Substitutions in a minibinder against Scalindua ribonuclease H

Target, ribonuclease H from Scalindua: MKKKETISDNELLVLIHKSIDIEKLKEQDNEITRKRVDKLFQEWKDHVKKDDPAISEKEIAGTPSIKKEADLIVVNVDGASRGNPGESGIGVAVFDKDSNLINEACDYLGVATNNIAEYKALILGVKLATKHNAKKILFKSDSELMVKQIKGEYKVKNAHLKLLYTEVQSLLKKLPNWEIMHVPRGENKEADLLANKG

Starting binder, 75 residues: MSRRERRRERRREELKEELMQLKDEFEDFQYLMYLRVQRMRAAGASEEEIEEFKREVQRIKNAFERQIAEIERRI

Modelled complex:
Amino acid sequence: MKKKETISDNELLVLIHKSIDIEKLKEQDNEITRKRVDKLFQEWKDHVKKDDPAISEKEIAGTPSIKKEADLIVVNVDGASRGNPGESGIGVAVFDKDSNLINEACDYLGVATNNIAEYKALILGVKLATKHNAKKILFKSDSELMVKQIKGEYKVKNAHLKLLYTEVQSLLKKLPNWEIMHVPRGENKEADLLANKG
Amino acid sequence: MSRRERRRERRREELKEELMQLKDEFEDFQYLMYLRVQRMRAAGASEEEIEEFKREVQRIKNAFERQIAEIERRI
Repeated sequence: MKKKETISDNELLVLIHKSIDIEKLKEQDNEITRKRVDKLFQEWKDHVKKDDPAISEKEIAGTPSIKKEADLIVVNVDGASRGNPGESGIGVAVFDKDSNLINEACDYLGVATNNIAEYKALILGVKLATKHNAKKILFKSDSELMVKQIKGEYKVKNAHLKLLYTEVQSLLKKLPNWEIMHVPRGENKEADLLANKG
Repeated sequence: MSRRERRRERRREELKEELMQLKDEFEDFQYLMYLRVQRMRAAGASEEEIEEFKREVQRIKNAFERQIAEIERRI
């Protein structure tokens, strides 16, 4: 069993603090100073309990392994949240070449950002895709940022996303032939519904 | 597509990437500030302490929003 690496809220605090471009913020408001920004990121220890919840890995809802070769599967993925940040879920829908729904999964993430949810949805989608022994796998997402990052067209600057990016790339290497494409939100409805159930 | 059109498209794409990266950074900032407010509440911070923290956060949020708008106008 492989233990999944997680990032704590305190680690994320340090990473985001280092990434903030103070000079760009000062261009917008000259009252912003390093000292004022740093104060926002100070760890608030005097009143905080040490029970930071880790995002736990959820077991994928049971679907049978598909051992027979398929020509193509299409895997739609989506993350959804109520607010940003907000309560978040992820959904995956798998279709055959004739657009029949042949598999699905969802999961609840707790409070997350939109971009974290989208990456976790893709990770779930890749895991589900490995069960189908397809010759070709087409991933579809309405997250343009993620799609372009996975394709190598955009950099992955966010340290939190970089961990997820590395994980999903490792999983993708195990697939024989895959592509990913951006689709408008209206063309991702089944995955969106599943993400909202999560 | 002409060479001039290709150069404009590349520059527009670079701005779109910068915009999406900035929005992503802003999302993480808001998430962390939300979590800090929740921890302040759980630890019994007064509403005055929470509102002061939120006012400081709002100043940074406004600066992010102006950066985003600036890039959007250039696209």

The binder's first helix runs from a patch formed by target Glu144, Leu145, Lys148 and Tyr154, past the polar Asn84, Asn115 and Asn158, to Pro85 and Val111. Both binder helices also meet the target's N-terminal region. All complexes described here are modelled, and the outcomes drawn from them are predictions, not measurements. Each step alters the current lead, the best binder so far, beginning with the starting sequence.

Step 1. What do Met20Arg, Met33Leu and Met40Leu do to the predicted strength of the complex? Prediction: They weaken it greatly. Binder Met20 rests against target Glu144, Leu145 and Tyr154, while the other two methionines touch target Phe41 and Trp44. The variant cannot be placed reliably, so its contacts are unknown. Burying a charge beside target Leu145 may be costly, but any of the substitutions could contribute. The starting design stays.

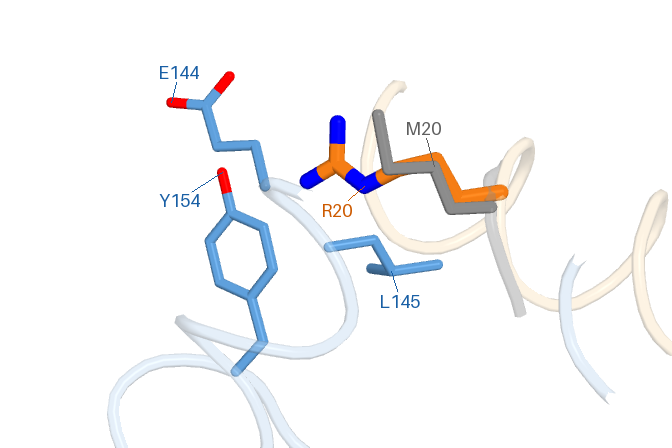
Met20Arg, with the old side chain in gray, the new in orange, and target Glu144, Leu145 and Tyr154 in blue. Here and below, any dashes link polar atoms that lie close in one sampled model; some don't hold up in repeat predictions, and the text doesn't count them.

Step 2. How would you characterise the impact of Tyr31Phe and Leu32Met on the modelled bound state? Prediction: It is essentially unaltered. Binder Phe31 keeps tyrosine's contacts with target Leu12, Pro85, Val111 and Thr113, suggesting that the hydroxyl is dispensable. Binder Met32 likewise inherits leucine's nonpolar partners, target Leu12, Leu13 and Ile16. Neither substitution is kept.

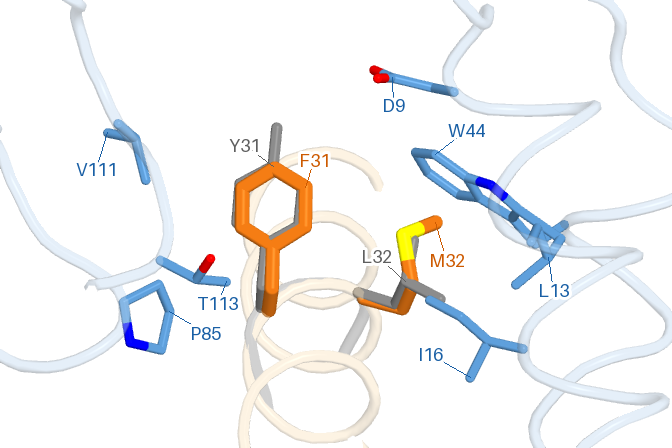
Tyr31Phe and Leu32Met with target Leu13, Ile16, Pro85, Val111 and Thr113.

Step 3. Identify the impact of Met20Gln and Phe53Trp on predicted binding strength. Prediction: It decreases sharply. No dependable arrangement emerges for the complex. Glutamine may be too polar for methionine's place against target Leu145 and Tyr154, or tryptophan too bulky where binder Phe53 meets target Leu40. The current lead stands.

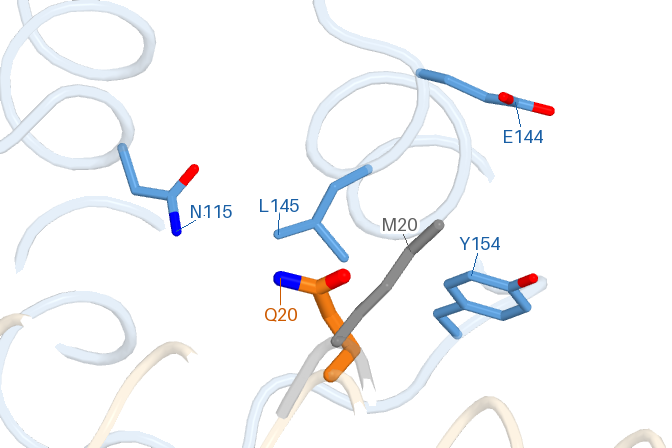
Met20Gln with target Asn115, Glu144, Leu145 and Tyr154.

Step 4. What do Asp24Asn and Glu56Ile do to the computed strength of the complex? Prediction: They weaken it. Binder Asp24 hydrogen-bonds to target Asn115 and Asn158, and binder Glu56 forms a salt bridge with target Arg36. Both carboxylates disappear, and the variant's placement is uncertain. Asparagine may accept those hydrogen bonds less well, though its effect is not isolated. Both are discarded.

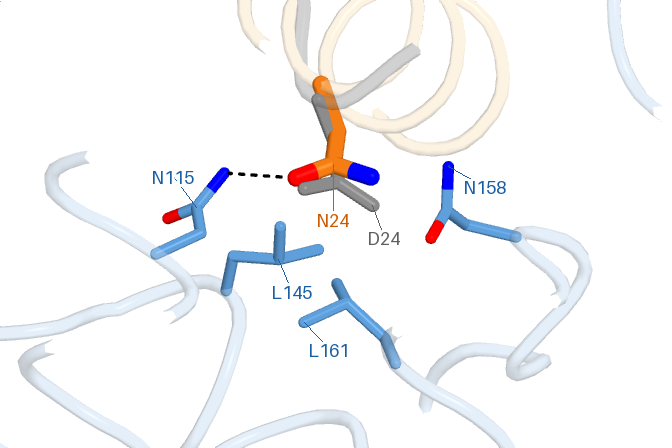
Asp24Asn among target Asn115, Leu145, Asn158 and Leu161.

Step 5. How would you characterise the impact of Glu25Arg and Phe29Ile on the modelled bound state? Prediction: It is about as stable as before. Binder Glu25 only grazes the target, whereas arginine lies against target Ser19. Binder position 29 trades target Phe41 for Ile16, one hydrophobic partner for another, which may explain the even result. The current lead is unchanged.

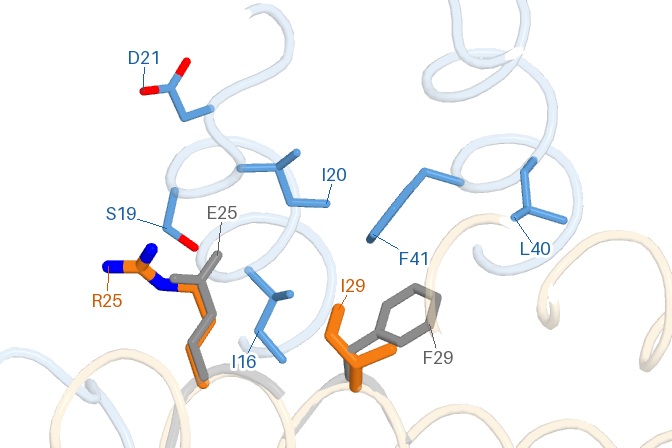
Phe29Ile and Glu25Arg with target Ile16, Ser19 and Phe41.

Step 6. Identify the impact of Glu25Tyr and Arg36Leu on expected binding strength. Prediction: It falls steeply. Binder Arg36 touches target Phe41 and hydrogen-bonds to the backbone of target Leu40, which a leucine side chain cannot do. Tyrosine adds bulk at the interface's edge. Without a trustworthy model of the variant, the cause stays open. Neither is retained.

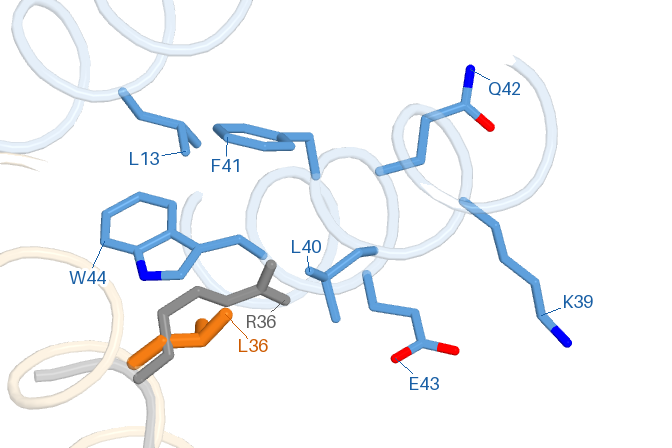
Arg36Leu near target Leu40, Phe41 and Trp44.

Step 7. What do Glu27Asp, Leu35Gln and Glu56Arg do to the predicted strength of the complex? Prediction: Nothing notable. The shorter binder Asp27 keeps the hydrogen bond to target Asn84 but loses those to the backbone of Asn114 and Asn115. Binder position 35 loosens its contact with target Asp9, and position 56 switches its salt bridge from target Arg36 to Glu43. Finding a new partner may offset that charge reversal. The current lead remains.

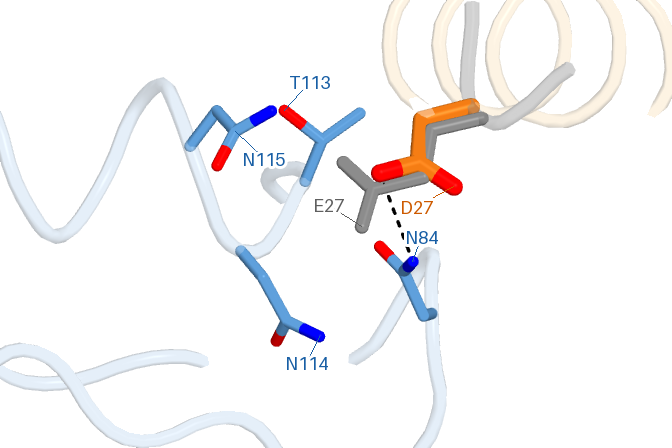
Glu27Asp with target Asn84, Thr113, Asn114 and Asn115.

Step 8. How would you characterise the impact of Met20Leu and Asp28Phe on the modelled bound state? Prediction: It is stabilised. Binder Leu20 holds on to target Glu144 and Leu145 but releases Tyr154. Binder Phe28 gives up aspartate's hydrogen bond to target Asn158, keeps Ile16 and adds Leu12, Ile116 and His160, a largely nonpolar setting that plausibly suits a ring. Binder Lys16 also gains a salt bridge with target Glu144. The substitutions share the credit and enter the current lead.

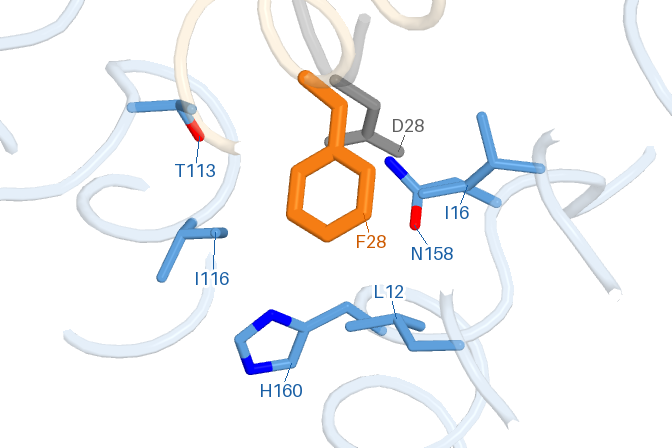
Asp28Phe with target Leu12, Ile16, Ile116, Asn158 and His160.

Step 9. Identify the impact of Lys16Ile and Arg66Lys on predicted binding strength. Prediction: It is largely unaffected. Binder Ile16 cannot form the salt bridge with target Glu144, and binder Lys66 loses arginine's links to target Gln28 and Asp29. The binder shifts position, but those interactions appear to be expendable. Neither substitution is carried forward.

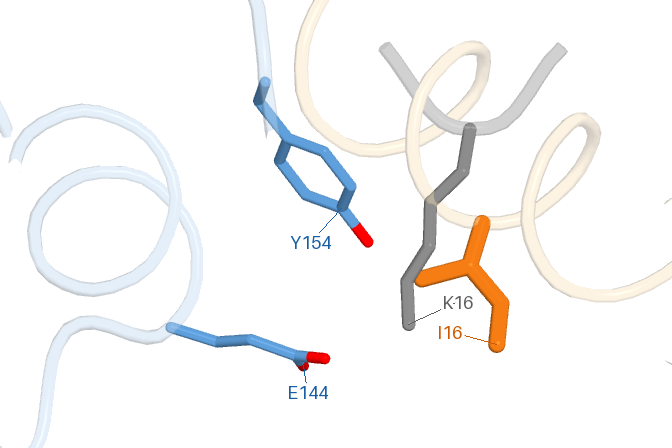
Lys16Ile beside target Glu144 and Tyr154.

Step 10. What do Lys16Asp, Glu17Met and Glu70His do to the computed strength of the complex? Prediction: They weaken it severely. The variant has no reliable docking. Since binder position 16 tolerates losing its charge in step 9, repulsion between aspartate and target Glu144 is a likelier problem than the missing bridge. Replacing binder Glu17 also removes a side chain that leans on target Tyr154 and hydrogen-bonds to the Lys155 backbone. Binder Glu70 merely brushes target Gln28. All are dropped.

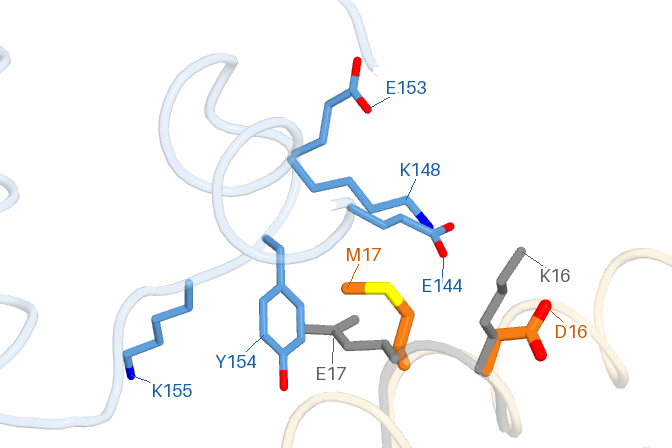
Glu17Met and Lys16Asp with target Glu144, Tyr154 and Lys155.

Step 11. How would you characterise the impact of Tyr31Leu and Ile60Tyr on the modelled bound state? Prediction: It becomes more stable. Binder Leu31 covers target Pro85, Val111, Ala112 and Thr113 just as tyrosine does, so this patch seems not to need a ring. The larger binder Tyr60 turns glancing contacts with target Ile32 and Val37 into packing. Elsewhere, binder Asp24 gains a hydrogen bond to target His160. Either substitution may be responsible, and both join the current lead.

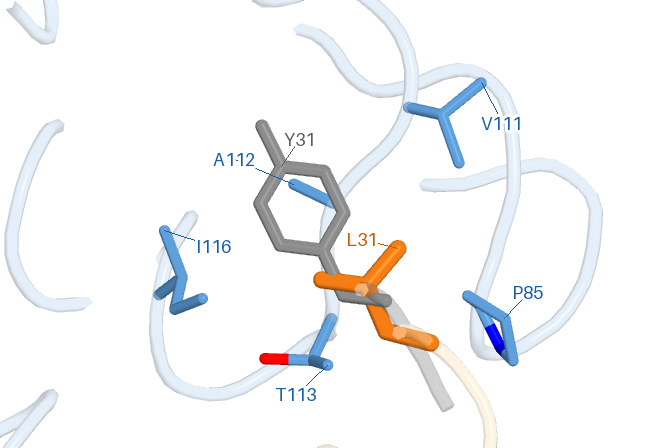
Tyr31Leu with target Pro85, Val111, Ala112 and Thr113.

Step 12. Identify the impact of Gln21Asn, Glu27Gln and Val57Met on expected binding strength. Prediction: It increases. Binder Asn21 keeps a backbone hydrogen bond to target Asn158 but no longer reaches Lys155 or Lys157. Binder Gln27 preserves the contacts with target Asn84 and Thr113 without a charge, and position 57 has no lasting partner before or after. The binder shifts and sheds other contacts, including that of its Tyr60 with target Ile32, so the contacts do not explain the gain. All three pass into the current lead.

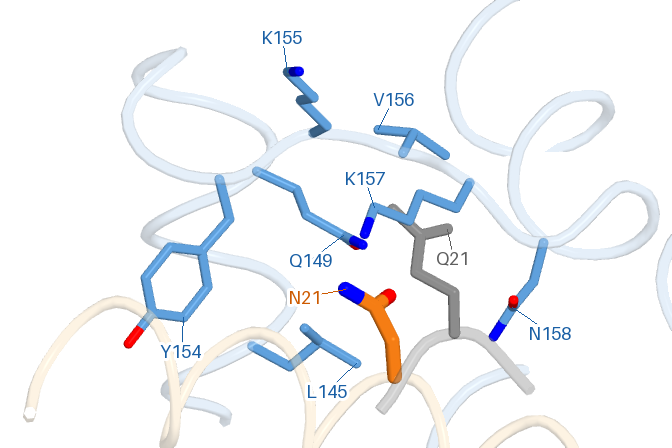
Gln21Asn with target Lys155, Lys157 and Asn158.

Step 13. What do Glu13Arg, Glu25Met and Gln30Tyr do to the predicted strength of the complex? Prediction: They weaken it greatly. Binder Glu13 forms a salt bridge with target Lys148 and a hydrogen bond with Tyr154, so arginine could turn attraction into repulsion. Binder Gln30 lies on target Pro85, where tyrosine might crowd, while binder Glu25 is peripheral. The variant's position is too uncertain to check either idea. The current lead holds.

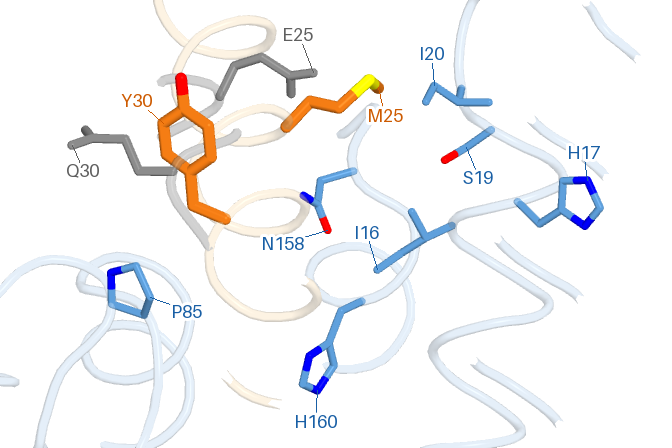
Glu25Met and Gln30Tyr with target Pro85, Asn158 and His160.

Step 14. How would you characterise the impact of Leu20Ile, Gln27Lys and Arg59Thr on the modelled bound state? Prediction: It is strongly destabilised. No convincing complex forms in the model. Isoleucine branches nearer the backbone and may fit target Leu145 poorly, while lysine brings length and charge to the site at target Asn84. Binder Arg59 has no persistent contact to lose. None is adopted.

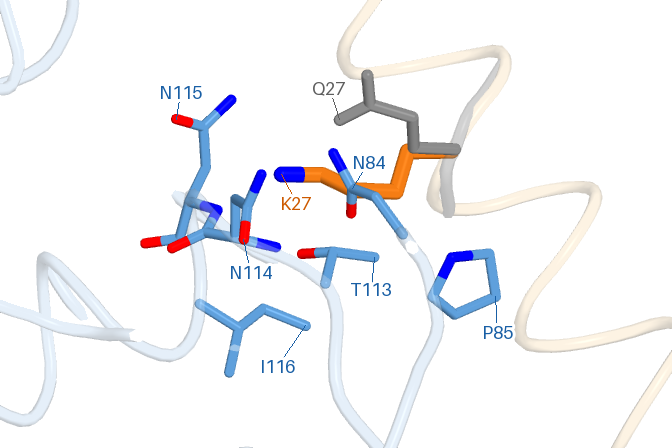
Gln27Lys, with the variant overlaid on the earlier design's pose, near target Asn84, Thr113 and Asn115.

Step 15. Identify the impact of Arg36Glu, Arg66Met and Gln67His on computed binding strength. Prediction: It decreases. In the current lead, none of these positions steadily engages the target. In the repositioned variant they meet target Trp44, Gln28 and Lys24, respectively. These added contacts do not account for the decline, and the substitutions are set aside.

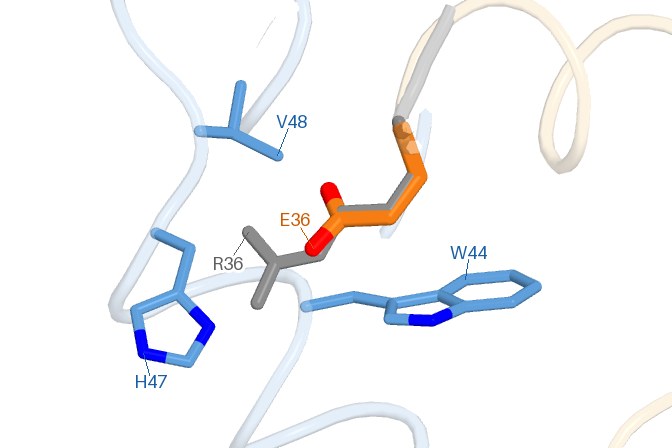
Arg36Glu, with the old binder overlaid on the new pose, near target Trp44, His47 and Val48.

Step 16. What do Glu13Lys and Leu20Met do to the predicted strength of the complex? Prediction: They weaken it severely. The binder moves, and its Lys13 retains none of glutamate's links to target Lys148 and Tyr154. Binder Met20 reaches target Glu144 and Tyr154 as well as Leu145. As in step 13, charge reversal is a plausible cause, although undoing part of step 8 may also matter. The current lead is retained.

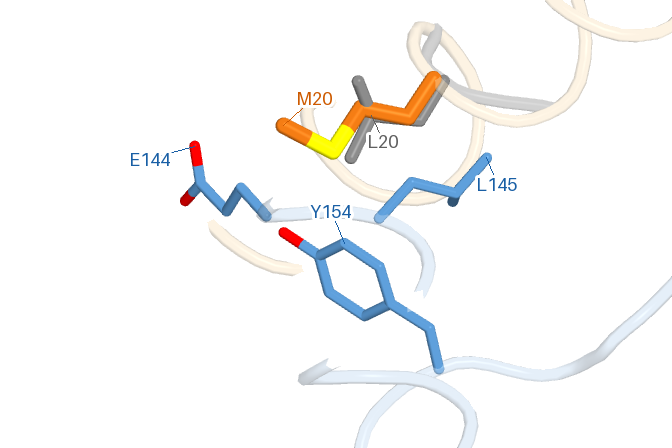
Leu20Met, with the old binder overlaid on the new pose, beside target Glu144, Leu145 and Tyr154.

Step 17. How would you characterise the impact of Gln27Asn and Leu32Met on the modelled bound state? Prediction: It is greatly destabilised. The binder shifts, and its Asn27 still touches target Asn84 but loses the hydrogen bond and the Thr113 contact. Binder position 32 has no stable partner either way. The tolerance of Leu32Met in step 2 hints at position 27, though in a different background. Shortening alone is an incomplete explanation, since aspartate is tolerated in step 7, where the hydrogen bond survives. Neither is kept.

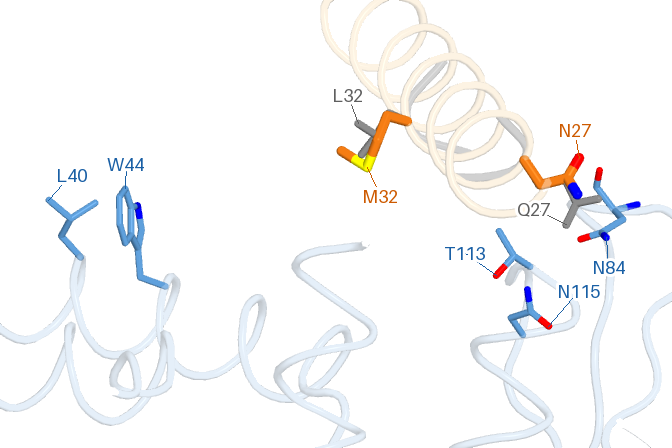
Gln27Asn and Leu32Met with target Leu40, Trp44, Asn84 and Thr113.

The best design overall comes from step 12 and is predicted to bind far better than the start, with a confidently modelled interface. It carries Met20Leu, Gln21Asn, Glu27Gln, Asp28Phe, Tyr31Leu, Val57Met and Ile60Tyr.

Final binder: MSRRERRRERRREELKEELLNLKDEFQFFQLLMYLRVQRMRAAGASEEEIEEFKREMQRYKNAFERQIAEIERRI

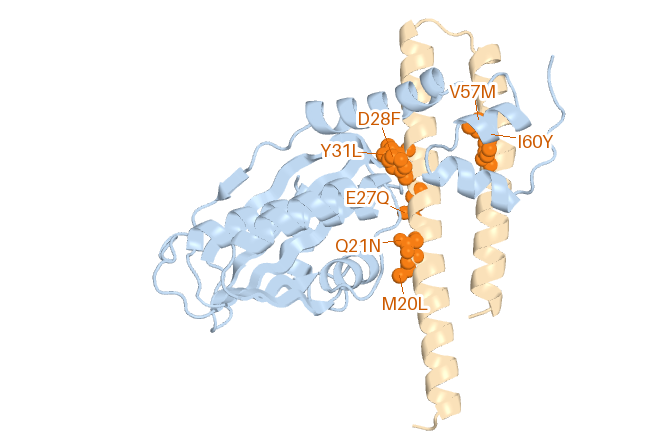
The whole final complex, with the target pale blue, the binder pale orange and side chains that differ from the start as orange spheres.

The predictions favor an interface carried by the binder's first helix, though every substitution comes in a group, so individual preferences are inferences. Its nonpolar anchors are leucine at 20 against target Leu145, phenylalanine at 28 against target Trp44, Ile116 and His160, and leucine at 31 over target Pro85 and Val111. Its polar anchors are glutamates at 13 and 17 around target Lys148, Tyr154 and Lys155, aspartate at 24 bonding to target Asn115, Asn158 and His160, and a side chain at 27, such as glutamine, that can hydrogen-bond to target Asn84.

The predictions disfavor combinations that put a positive charge at binder position 13, aspartate at 16 with methionine at 17, a polar or beta-branched residue at 20, asparagine at 24, or lysine or asparagine at 27. They favor preserving the first helix's anchors over simply adding contacts with the target's N-terminal region.